# Nanobody substitutions against a DUF433 protein

The target is a DUF433 domain-containing protein from Cyanophyceae, possibly just one domain of it.

Target sequence: MNTQLANSLAEAVSALSLEDFQAFQAALLEHMVRKTPGVAGGHACVRNTRIAVWTLISLAQQGADDEGLVRNFPGLTPFDLLAVRVYYQAHQTEIDGLIASHHSEDAWDAV

Starting nanobody (VHH): QVQLVQSGGGLVQAGGSLRLSCAASVRNFRIYVMGWYRQAPGKQRELVADILLDIEIYYADSGKGRFTISRDNAKNTVYLQMNRLKPEDTAVYYCHAELASRPGDEAWGQGTQVTVSS

The two are predicted to dock like this:
């Protein structure tokens, strides 16, 4: 754990103008979702994990709440789930297509 | 920490089938990405298939359409069903587990030889 780095980043972020803070937020959310060749078929995943955005959205549509998702994926944070929802709002066609092609409607009931 | 014990494998004629099994010694099997890798002599280890939960499955092109990965969460076991085997499928197959939310937190099985004769 690098507390000095975390504090330094927080100080820098808190000093930003409104415009620069908004740019920082967009950049941070962009880094929270990544497409990596060879990982989950190249689909959008949370950070550097193997957990695809479409999987989390699909589980949420099947009734999973944030507490259940965090419980089932230790290390997944509420901020990760925010990034996933923001990504989905901006990329609905992509994510809906992946969900439809996988036909996974009962997966949460099995959890 | 995580221990993976593989079974299955062996010698089979081309066109035949084999089922590989891998049992994991973990308390919460569901949160692991389970996978199969293979390594032929003189080649790099390559991903064959992996699975997260029962729904997020990826197959490498080499086995797509012939191989099926599945998991039994009650038995903490992952399977690879390999059909229509070809001589080029001959390799040591390794079971792999990686904690889904923490990349790098991983374990490997001992490996099992699969030999496909023409």

The site combines the target's loops around Ala40, Arg50 and Phe73 with helical residues including Trp54, Thr55, Asn72 and Ala107. Numbering is sequential along each chain, without an antibody scheme.

All structures and binding changes here come from computation, not measurement. Each mutant is built on the current lead, the best design so far, which is initially the starting nanobody.

## 1. Ser101→Phe

Binder Ser101, in CDR3, touches target Phe73 and Gly75 and hydrogen-bonds to the Pro74 backbone. If the binder is given Ser101→Phe, it is predicted to bind worse. The mutant cannot be placed reliably and is dropped. A phenyl ring may be too bulky so close to the target's loop.

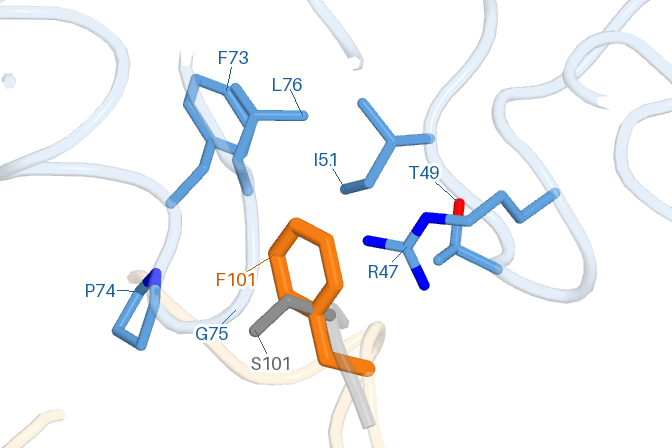
Ser101→Phe, with the old side chain gray, the new one orange and target residues blue, including Phe73, Pro74 and Gly75. Throughout, dashed lines are the polar contacts of just the one model drawn; the discussion ignores those that don't recur across predictions.

## 2. Glu56→Asp

Binder Glu56, in CDR2, forms a salt bridge and a backbone hydrogen bond with target Arg50, hydrogen-bonds to Thr55 and the Ala52 backbone, and touches Trp54. The predicted binding verdict on Glu56→Asp: steady, so the current lead stays. Aspartate loses target Ala52 but keeps the other partners, suggesting that the acidic group matters more than its reach.

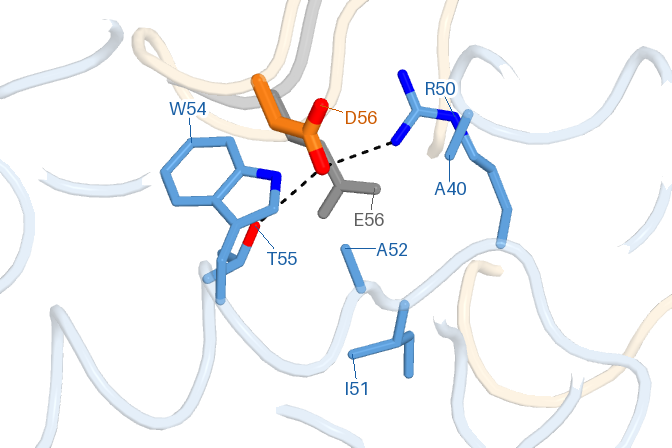
Glu56→Asp beside target Arg50, Ala52, Trp54 and Thr55.

## 3. Ala100→Val and Ser101→Phe

In CDR3, binder Ala100 rests against target Ile51, while binder Ser101 meets the target's Phe73–Gly75 stretch. If this pair is tested, it is expected to come out far behind the current lead. No dependable binding geometry emerges. The result is poorer than with phenylalanine alone, so valine probably adds to the crowding.

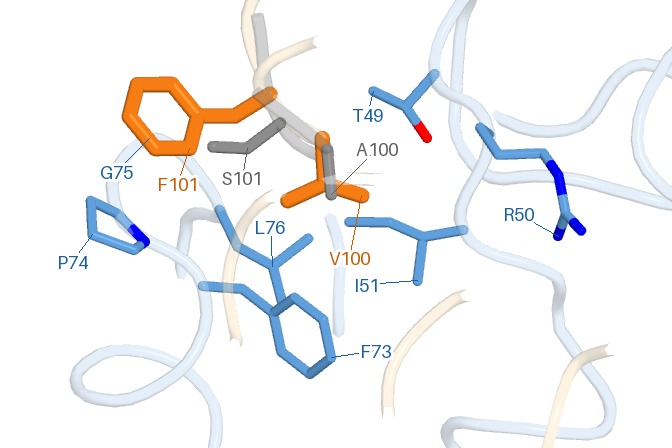
Ala100→Val and Ser101→Phe, overlaid on the earlier design's pose, near target Ile51, Phe73 and Pro74.

## 4. Val33→Ala

Binder Val33, in CDR1, lies against target Arg50. Given Val33→Ala, the binder is predicted to bind about as well as before, and valine is retained. Alanine only grazes that arginine, but binder Ala100 gains a backbone hydrogen bond to it and binder Ile55 reaches target Leu59. These gains may offset the lost packing.

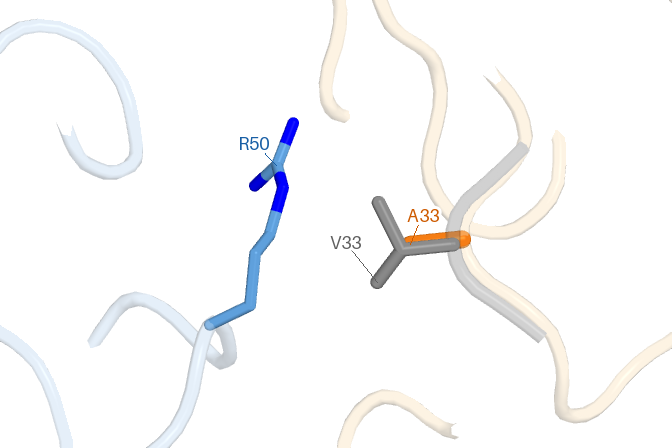
Val33→Ala beside target Arg50.

## 5. Ala100→Ile

Binder Ala100 meets target Ile51 with only a methyl group for a side chain. The computed binding verdict on Ala100→Ile: worsened. The modelled complex is too uncertain to supply contacts. Together with the valine-containing mutant, this suggests little room for a branched side chain here.

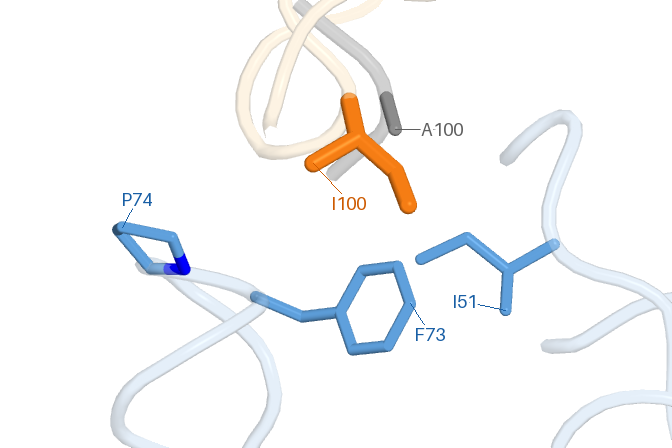
Ala100→Ile, overlaid on the earlier design's pose, with target Ile51, Phe73 and Pro74.

## 6. Arg30→Ser and Ile55→Phe

Binder Arg30, in CDR1, hydrogen-bonds to the target's Ala110 backbone and touches Val111. Binder Ile55, in CDR2, sits against target Ser104 and Ala107. If tested, this mutant is predicted to finish behind the current lead. Its placement is uncertain, so contacts offer no explanation, and neither substitution can be blamed alone.

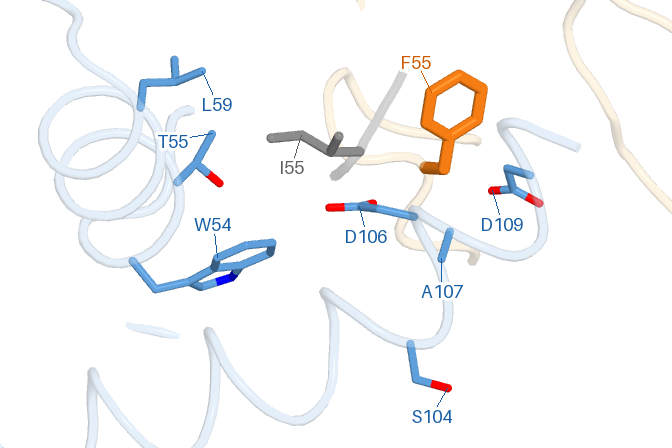
Ile55→Phe among target Trp54, Thr55, Leu59, Ser104 and Ala107.

## 7. Val33→Leu

Binder Val33 offers target Arg50 a small nonpolar surface. With Val33→Leu, binding is expected to be much the same, and the current lead stands. Leucine keeps the contact while the arginine's other binder partners shift. Its salt bridge with Asp50 gives way to one with Glu98, and its backbone hydrogen bond moves from Glu56 to Ala100. The exchange appears roughly even.

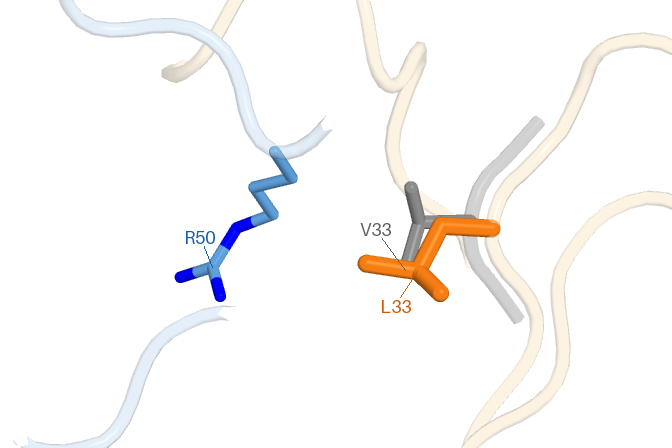
Val33→Leu beside target Arg50.

## 8. Ile31→Ser and Asp54→Glu

Binder Ile31, in CDR1, touches target Asn72 and Pro74, while binder Asp54, in CDR2, has no consistent partner. The predicted binding verdict on the pair: improved, making this mutant the current lead.

The new serine hydrogen-bonds to the target's Asn72 backbone, and the glutamate just brushes target Ala107. A small hydroxyl side chain may suit exposed backbone better than a hydrocarbon does, although neither substitution is tested alone.

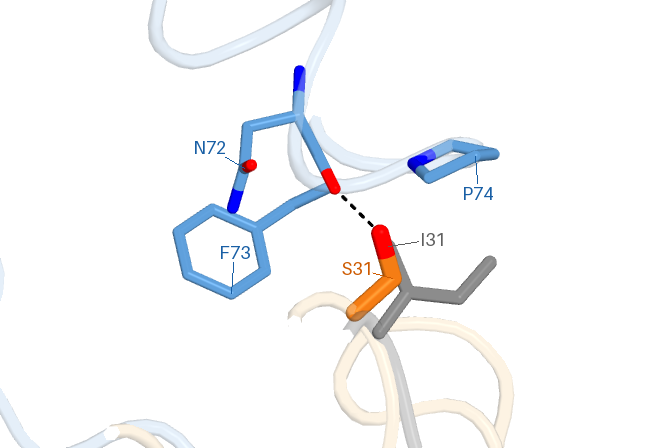
Ile31→Ser with target Asn72, Phe73 and Pro74.

## 9. Leu53→Lys

In the current lead, binder Leu53 of CDR2 makes a hydrophobic contact with target Leu59. If Leu53→Lys is tested, it is expected to trail that design.

Lysine instead touches target Phe73 and hydrogen-bonds to the Asn72 backbone, where binder Ser31 loses its own bond. Binder Leu52 also leaves target Phe73, and binder Ile55 leaves target Ser104. The lysine seems to displace useful contacts in making its own.

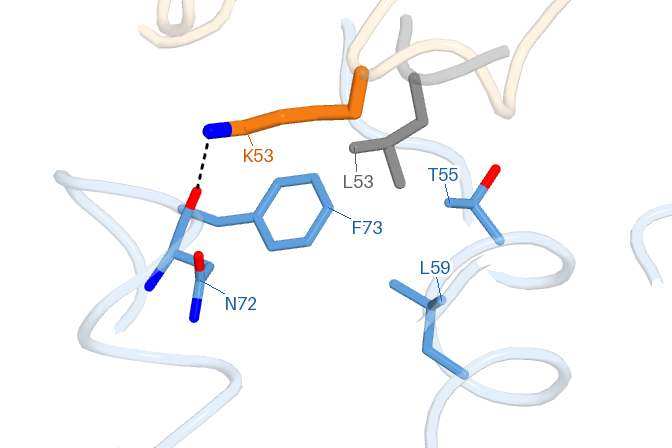
Leu53→Lys with target Thr55, Leu59, Asn72 and Phe73.

## 10. Ser101→Gly

Binder Ser101 still touches target Phe73 and Gly75 and bonds to the Pro74 backbone. If given Ser101→Gly, the binder is predicted to bind far better, and this mutant becomes the current lead.

Glycine gives up the hydrogen bond and lightly skims target Arg47, Thr49, Ile51 and Pro74–Leu76. Elsewhere, binder Asp50 gains packing against target Arg50, as does binder Tyr58 against target Ala40. Losing the side chain, or gaining backbone freedom, may let CDR3 settle more comfortably, which fits the poor result with phenylalanine.

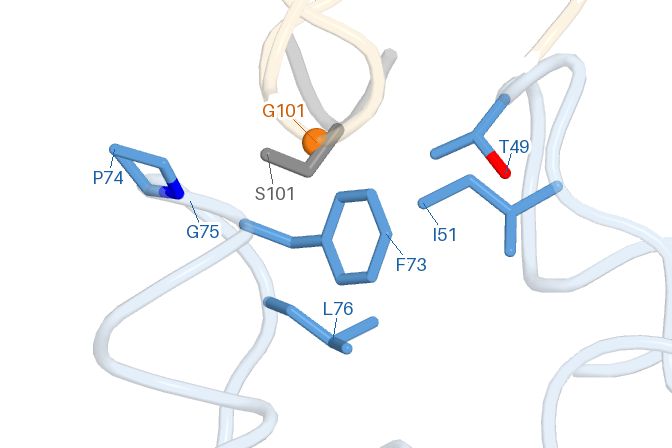
Ser101→Gly with target Thr49, Ile51 and Phe73 through Leu76.

## 11. Asp50→Gly

Binder Asp50, in CDR2, holds target Arg50 through a salt bridge, packing and a backbone hydrogen bond. The modelled binding verdict on Asp50→Gly: worsened. Glycine makes no lasting contact, and binder Glu56 also loses its hold on the arginine. A new salt bridge from binder Glu98 apparently cannot compensate when both original acids disengage.

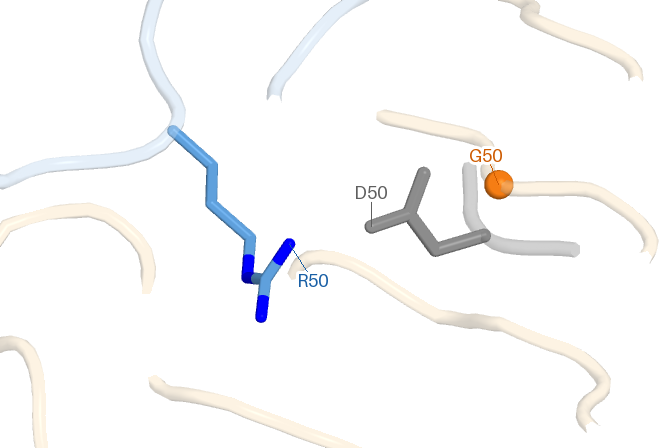
Asp50→Gly beside target Arg50.

## 12. Val33→Leu and Tyr58→Val

Binder Val33 touches target Arg50, and binder Tyr58, in CDR2, covers target Gly38, Ala40 and Gly41. In a test, this pair is predicted to fall far behind the current lead.

Leucine keeps its contact, but the new valine reaches only target Ala40, and binder Glu56 detaches from target Arg50. Since Val33→Leu is about neutral in an earlier background, losing the aromatic ring is the likelier cause.

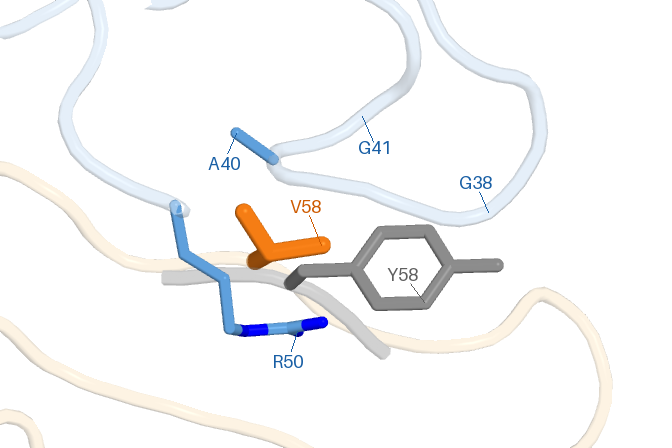
Tyr58→Val with target Gly38, Ala40, Gly41 and Arg50.

## 13. Arg30→Thr

In the current lead, binder Arg30 hydrogen-bonds to the target's Ala107 backbone. Given Arg30→Thr, the binder is expected to bind better, and the substitution is carried forward.

Threonine hydrogen-bonds to target Asn72 through both backbone and side chain, and rests against Val111. A short polar residue may anchor CDR1 at less cost in flexibility than arginine, outweighing a lost contact between binder Leu53 and target Phe73.

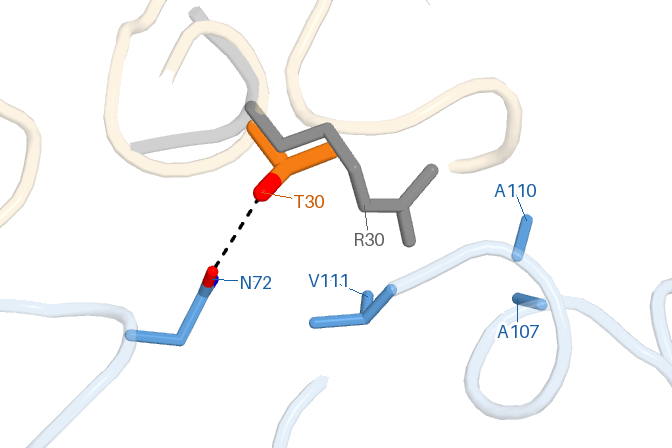
Arg30→Thr with target Asn72, Ala107, Ala110 and Val111.

## 14. Glu54→Met and Tyr58→Ser

Binder Glu54 only skirts target Ala107 and Ala110, whereas binder Tyr58 lies across the target's Gly38–Gly41 loop. The predicted binding verdict on the pair: greatly worsened.

Methionine faintly contacts target Gln22 and Gln25, serine finds no regular partner, and binder Thr30 loses its backbone bond to target Asn72. Uncovering the loop is a plausible cause, though the methionine may contribute.

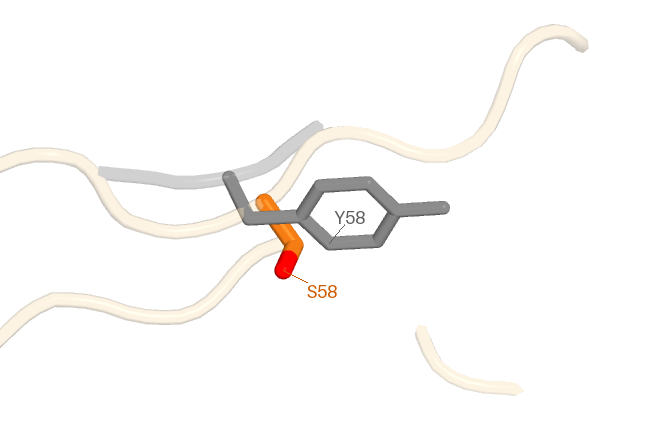
Tyr58→Ser, with the old binder overlaid on the new pose and no target residue near enough to draw.

## 15. Thr30→Ile and Tyr58→Glu

Binder Thr30 bonds to target Asn72 and touches Val111, while binder Tyr58 covers target Gly38, Ala40 and Gly41. If this mutant is tested, it is expected to come out behind the current lead.

Isoleucine keeps both neighbours but loses the hydrogen bonds, although binder Asn28 gains one to target Asn72. Glutamate touches target Ala40 and bonds to the Gly41 backbone, and binder Leu53 replaces Leu52 against target Phe73. The new bonds probably fail to repay the loss of threonine's bonds and tyrosine's ring, but the two effects cannot be separated.

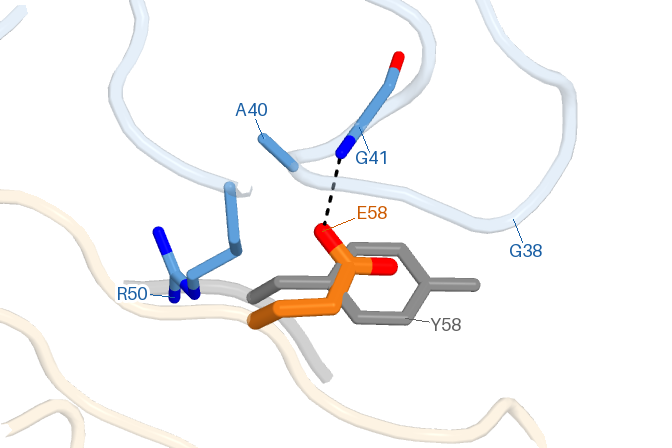
Tyr58→Glu with target Gly38, Ala40, Gly41 and Arg50.

## 16. Ile55→Gly and Gly101→Ser

Binder Ile55 nestles against target Trp54, Ser104 and Ala107, and binder Gly101 skims the target's loops around Thr49 and Pro74. With both substitutions, the binder is predicted to bind far worse, and no trustworthy complex is obtained. Restoring serine reverses a large predicted gain, and removing isoleucine's nonpolar surface may add to the loss.

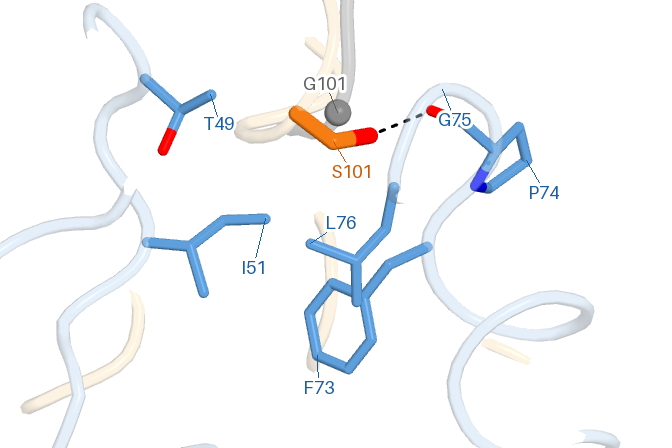
Gly101→Ser with target Thr49, Ile51 and Phe73 through Leu76.

## The final design

The best design overall is mutant 13, carrying Arg30→Thr, Ile31→Ser, Asp54→Glu and Ser101→Gly. It is predicted to bind far better than the starting nanobody, and its interface is modelled with confidence.

Final sequence: QVQLVQSGGGLVQAGGSLRLSCAASVRNFTSYVMGWYRQAPGKQRELVADILLEIEIYYADSGKGRFTISRDNAKNTVYLQMNRLKPEDTAVYYCHAELAGRPGDEAWGQGTQVTVSS

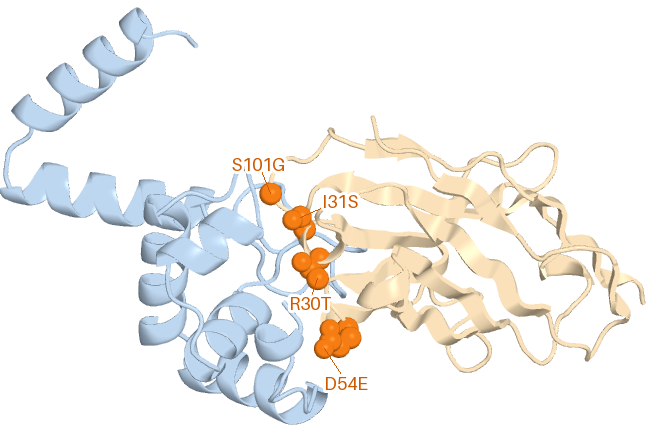
The whole final complex, with the target pale blue, the binder pale orange and side chains that differ from the start as orange spheres.

## What this target wants from a binder

The predictions favor acidic side chains at binder positions 50 and 56 around target Arg50, with either glutamate or aspartate serving at 56. Nearby, binder position 33 tolerates alanine, valine or leucine. In CDR1, the favored residues are the short hydrogen-bonding Thr30 and Ser31, facing target Asn72, though serine's benefit is seen only together with binder Glu54.

Nonpolar CDR2 residues supply much of the modelled packing: Leu52 against target Ile51 and Phe73, Leu53 against target Leu59, and Ile55 against target Trp54 and Ala107. Binder Tyr58 provides a broad ring over the target's glycine-rich loop, and every mutant replacing it fares worse, though each carries a second substitution. CDR3 does best when small, with Ala100 and especially Gly101.

The predictions argue against adding bulk at binder positions 100 or 101, placing lysine at 53, removing the acid at 50 or giving up the ring at 58.